The target is the CRISPR-associated endoribonuclease Cas2, and the binder is an antibody Fv.

Target sequence: MKNYNFAYVFYDIGDKESEVGKRRVTKVFKICKKYFLHHQKSVFKGEITPANFIKFESEIKKVTDKNLDTITILRLFRQTDVKEIIIGENDSDKIFL

Starting design: VH: QVQLQESGPGLVKPSETLSLTCTVSGFKDEDFAYHWVRQAPGKGLEWLGVIVDDDSAPYNTPFTSRLTISVDTSKNQFSLKLSSVTAADTAVYYCARNDPSDNWHWGQGTLVTVSS VL: EIVLTQSPDFQSVTPKEKVTITCRASQSLSKYLHWYQQKPDQSPKLLIKHISTLMSGIPSRFSGSGSGTDFTLTINSLEAEDAATYYCQQNLQFPLTFGQGTKLEIK

The site on Cas2 combines helical residues (K34, Y35 and much of P50 to K62) with strand residues N5 and E47 and loop residues M1, N3 and T49. Antibody residues are marked heavy-chain or light-chain and numbered sequentially along each chain. All structures and mutation effects here come from computational prediction, not measurement.

What happens when the starting design takes light-chain L92F?

Result: Predicted binding is greatly improved. This CDR-L3 leucine rests against target N5 and shares a backbone hydrogen bond with it. Phenylalanine keeps both interactions and also reaches target E47, so its broad ring probably covers the strand surface more fully. This variant becomes the current lead.

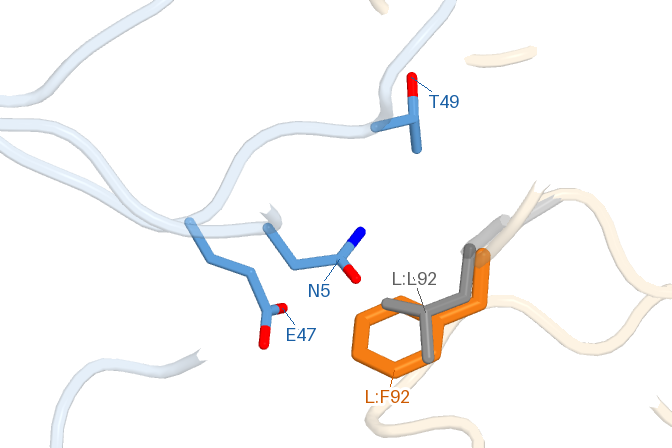
Light-chain L92F near target N5, E47 and T49, with the old side chain in gray, the new one in orange and target residues in blue. Each close-up shows one of several predicted models, with close polar atoms joined by dashes; some don't hold up in repeat predictions, and the text doesn't count them.

How do heavy-chain D53S and S56G fare together?

Result: Predicted binding is essentially unchanged. In the current lead, heavy-chain D53 in CDR-H2 forms salt bridges with target K55 and K62, whereas serine only grazes target I54 and S58. Glycine at heavy-chain 56 gives up a faint contact with target I54. The salt bridges seem to add little, as is common for charge pairs exposed to water. Neither mutation is kept.

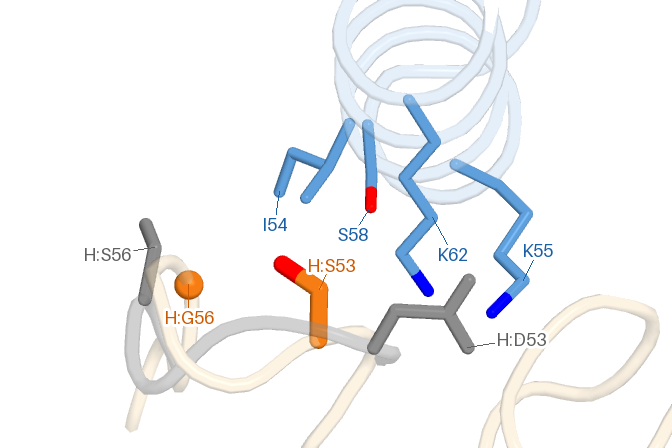
Heavy-chain D53S and S56G beside target I54, K55, S58 and K62.

What about heavy-chain D53N with light-chain F94D?

Result: Predicted affinity falls sharply, and the pair is dropped. Light-chain F94 in CDR-L3 lies against a largely nonpolar patch of target M1, P50, A51 and I54, while heavy-chain D53 pairs with target K55 and K62. The variant cannot be placed reliably, so its contacts are unknown. A charge on the nonpolar patch is the likelier cause, though this variant does not separate the two mutations.

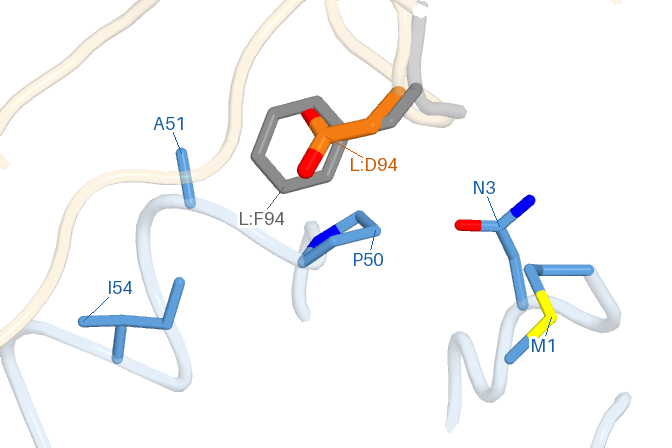
Light-chain F94D with target M1, N3, P50, A51 and I54.

What follows from heavy-chain D99E plus light-chain F92H?

Result: The variant scores far below the current lead. Histidine retains the contacts with target N5 but not E47, perhaps because its ring is smaller and more polar. In CDR-H3, heavy-chain 99 trades a marginal contact with target N52 for a backbone hydrogen bond to K55. Heavy-chain A33 and N98 also engage that lysine, while heavy-chain D31 loses its salt bridge to target K34. Either mutation could be responsible, and both are discarded.

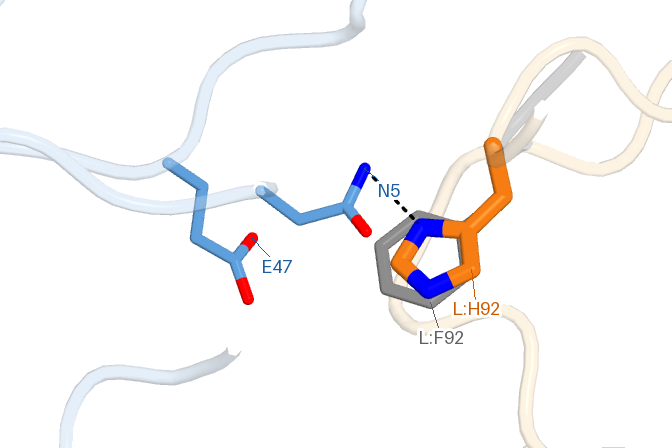
Light-chain F92H next to target N5 and E47.

How does light-chain S30R compare?

Result: It brings a large predicted loss. The CDR-L1 serine hydrogen-bonds to target E47. Arginine might seem a natural partner for that glutamate, but the variant yields no dependable model of the complex. Possibly the long side chain does not fit where a small hydroxyl does. Serine stays.

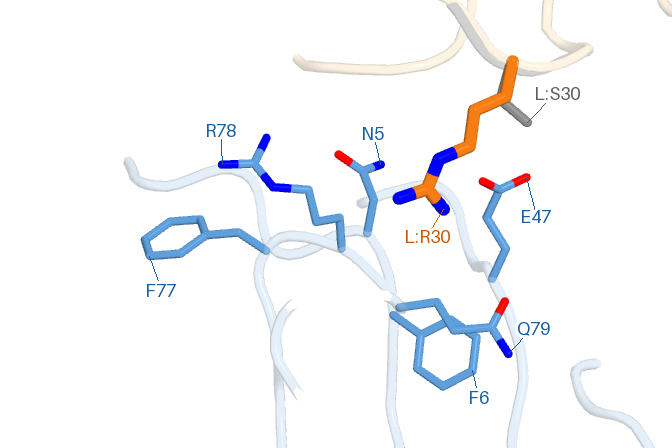
Light-chain S30R laid onto the earlier design's pose, near target N5, F6, E47, F77, R78 and Q79.

What do heavy-chain D31Q and light-chain F92V do in combination?

Result: Predicted binding is strongly reduced. Glutamine in CDR-H1 still touches target K34 but cannot form the salt bridge. Valine keeps the backbone hydrogen bond to target N5, yet leans on N3 instead of N5 and E47. The antibody shifts: light-chain S30 switches from target E47 to N5, light-chain F94 lets go of target M1 and N3, and CDR-H3 gains contacts with target N52 and T49. The cost cannot be assigned to one mutation, and neither is carried forward.

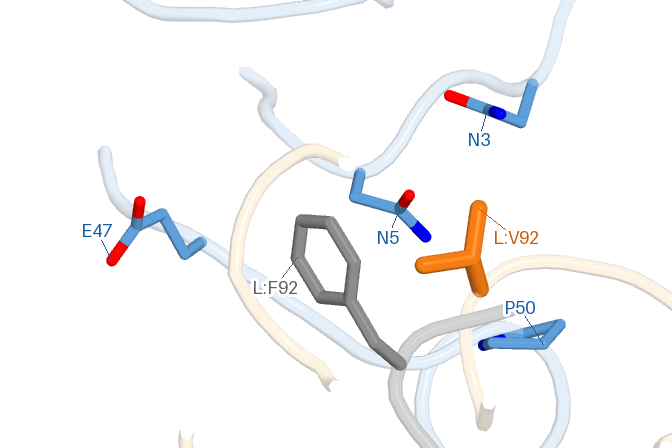
Light-chain F92V among target N3, N5, E47 and P50.

What is the effect of light-chain Y32E?

Result: Predicted affinity falls steeply. The CDR-L1 tyrosine lies across target E47 and T49, while glutamate holds only T49, and light-chain F92 also loses touch with target E47. Removing the ring and placing one acid near another plausibly disrupts this patch. New backbone hydrogen bonds from heavy-chain N98 and D99 to target K55 do not compensate, so tyrosine is retained.

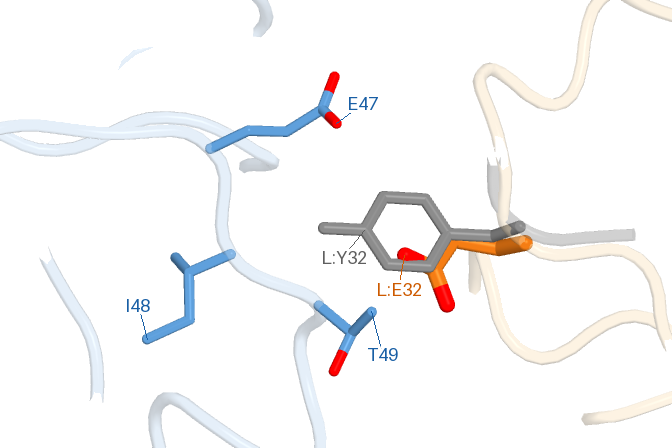
Light-chain Y32E beside target E47, I48 and T49.

What happens with heavy-chain D29F and A33L?

Result: There is a large predicted gain. Both positions are in CDR-H1. Heavy-chain A33 has no stable contact, whereas leucine reaches target A51 and K55, whose long hydrocarbon stem can suit a nonpolar neighbor. Phenylalanine at heavy-chain 29 loses a backbone hydrogen bond to target K55 and finds no lasting partner. Meanwhile, heavy-chain D31 loses both its salt bridge to target K34 and its unfavorable closeness to target E59. The leucine packing is an appealing explanation, but it is not tested alone. Both mutations enter the current lead.

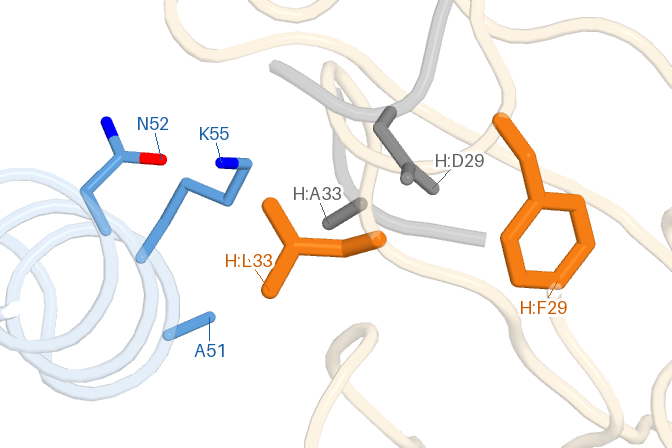
Heavy-chain A33L and D29F with target A51, N52 and K55.

Where does light-chain F94S rank?

Result: It scores far below the current lead and is set aside. Serine preserves the backbone hydrogen bond to target N3 but none of the ring's packing against M1, P50, A51 and I54. Elsewhere, heavy-chain L33 gains contact with target N52, and heavy-chain P100 exchanges its hydrogen bond to that residue for contact with target K34. This single mutation suggests that the backbone bond is not enough and the patch needs nonpolar cover.

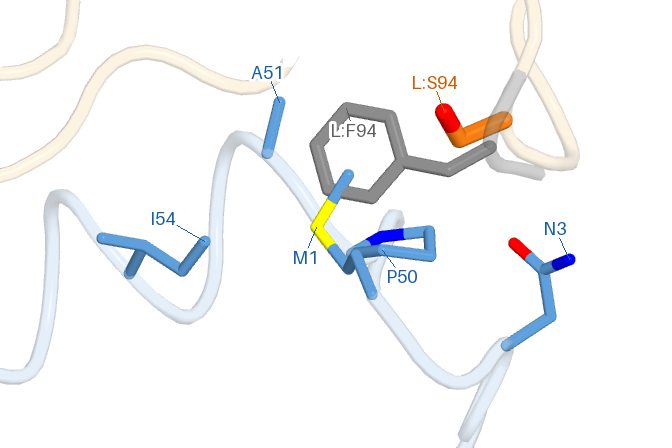
Light-chain F94S near target M1, N3, P50, A51 and I54.

What comes of heavy-chain E30D with L33A?

Result: Predicted binding is reduced. Heavy-chain 30 swaps a backbone hydrogen bond to target K55 for a salt bridge to K62, and heavy-chain F29 picks up a backbone bond to target K55. Alanine at heavy-chain 33 loses target A51 and only skims K55. This fits a useful role for the leucine, although E30D may contribute. The current lead stands.

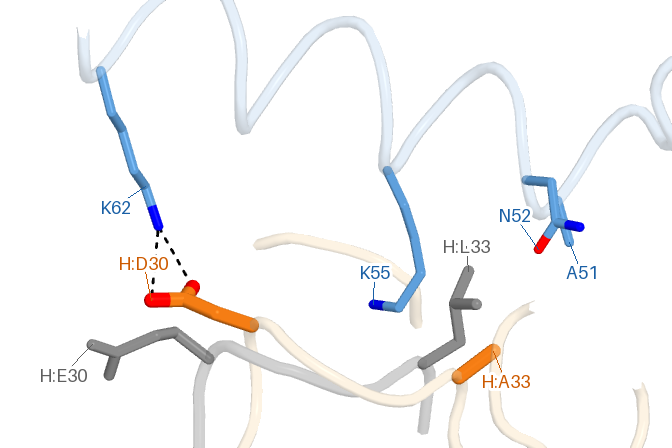
Heavy-chain E30D and L33A alongside target A51, N52, K55 and K62.

How does heavy-chain F32E fare?

Result: Predicted affinity falls, and the mutation is not kept. Either side chain at this CDR-H1 position only brushes target K55. The backbone hydrogen bond to that lysine passes from heavy-chain E30 to D31, which also pairs with target K62, and heavy-chain P100 meets target K55. These contacts do not explain the loss; the ring may help shape its own loop.

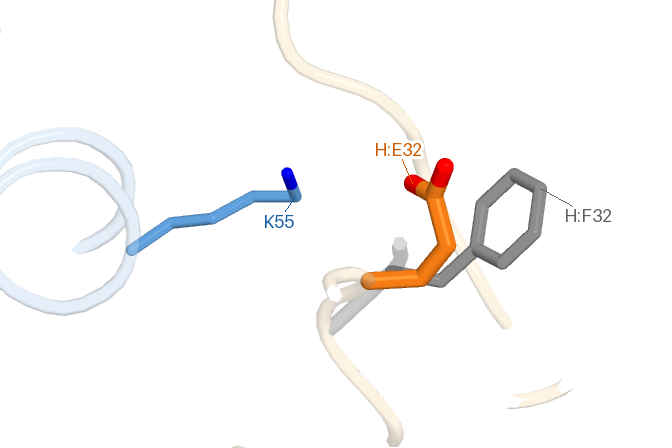
Heavy-chain F32E beside target K55.

What does light-chain F94E do?

Result: The predicted loss is large. Glutamate replaces the ring that covers target M1, P50, A51 and I54, and no trustworthy binding arrangement emerges. Together with the serine and aspartate variants, this suggests that polar or acidic side chains are a poor match for the patch. Phenylalanine remains.

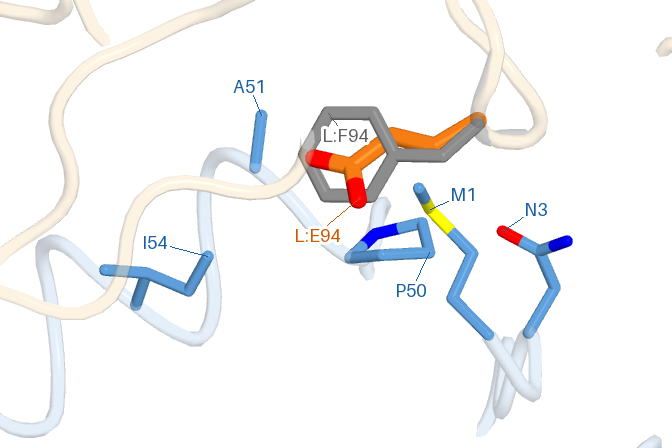
Light-chain F94E laid onto the earlier design's pose, with target M1, N3, P50, A51 and I54.

And light-chain F92Y?

Result: Predicted binding is about the same. Like phenylalanine, tyrosine spans target N5 and E47 and keeps the backbone hydrogen bond to N5. The shared six-membered ring appears to be what matters, with the hydroxyl simply tolerated. The current lead keeps phenylalanine.

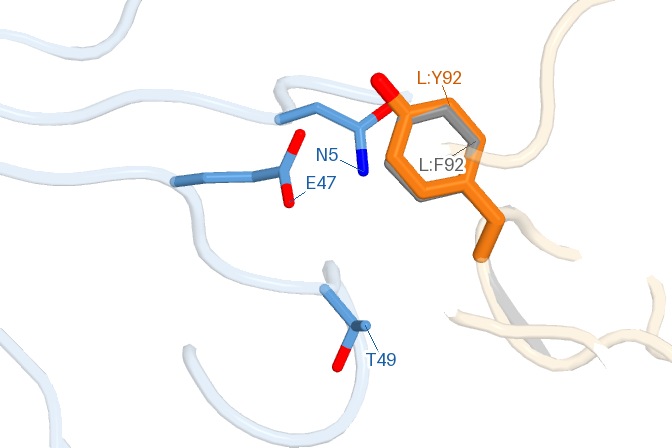
Light-chain F92Y next to target N5, E47 and T49.

What happens with heavy-chain P58A?

Result: Predicted affinity rises. The CDR-H2 proline sits against target M1 and I54, while alanine makes only glancing contact with I54. Less contact does not account for a gain, though removing proline's backbone constraint might let the loop settle more comfortably. The mutation joins the current lead.

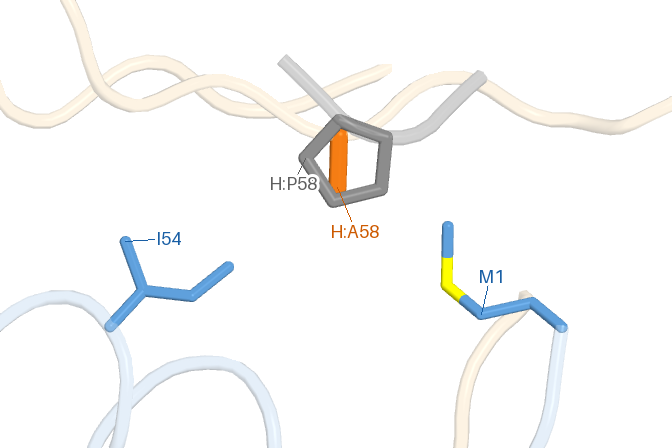
Heavy-chain P58A near target M1 and I54.

How does heavy-chain D53W compare?

Result: It scores roughly level with the current lead and is not adopted. Here the aspartate hydrogen-bonds to target S58. Tryptophan instead lies against target K62, and heavy-chain D54 takes over the bond to target S58. Since the variant with serine is also neutral, this position seems to accept very different side chains.

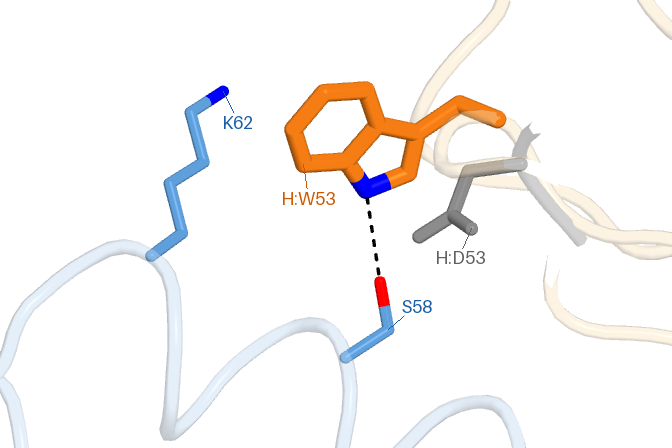
Heavy-chain D53W with target S58 and K62.

Which design ranks highest overall?

The design carrying light-chain L92F and heavy-chain D29F, A33L and P58A does. It scores far above the start, and its interface is predicted with confidence.

Its sequence: VH: QVQLQESGPGLVKPSETLSLTCTVSGFKFEDFLYHWVRQAPGKGLEWLGVIVDDDSAAYNTPFTSRLTISVDTSKNQFSLKLSSVTAADTAVYYCARNDPSDNWHWGQGTLVTVSS VL: EIVLTQSPDFQSVTPKEKVTITCRASQSLSKYLHWYQQKPDQSPKLLIKHISTLMSGIPSRFSGSGSGTDFTLTINSLEAEDAATYYCQQNFQFPLTFGQGTKLEIK

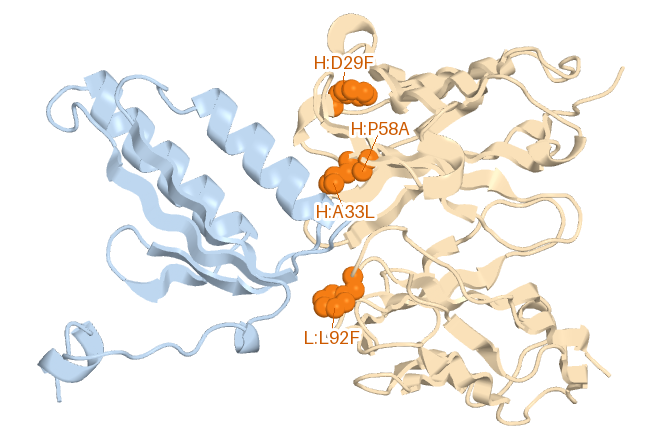
The whole final complex, with Cas2 in pale blue, the antibody in pale orange and side chains that differ from the start as orange spheres.

What does this target want from a binder?

The predictions favor aromatic side chains on the light chain: phenylalanine at 94 over target M1, P50, A51 and I54, phenylalanine or tyrosine at 92 across target N5 and E47, and tyrosine at 32 against target E47 and T49. Beside them, light-chain S30 offers a small hydrogen-bonding partner for target E47.

Along the target's helices, they favor nonpolar packing supported by backbone hydrogen bonds. Heavy-chain L33, introduced together with F29, meets target A51 and K55, and heavy-chain E30 shares a backbone bond with that lysine. Heavy-chain V52 covers target I54 and K55, and heavy-chain P100 engages target Y35 and N52, though neither position is varied. Phenylalanine is preferred to glutamate at heavy-chain 32, and alanine to proline at heavy-chain 58, despite little direct contact. Heavy-chain 53 appears not to need a charge, even with target lysines nearby.

The predictions argue against small polar or acidic residues at light-chain 94, glutamate at light-chain 32 and arginine at light-chain 30. Leucine is a much poorer choice at light-chain 92, and histidine and valine may be too, although each is seen only alongside another mutation.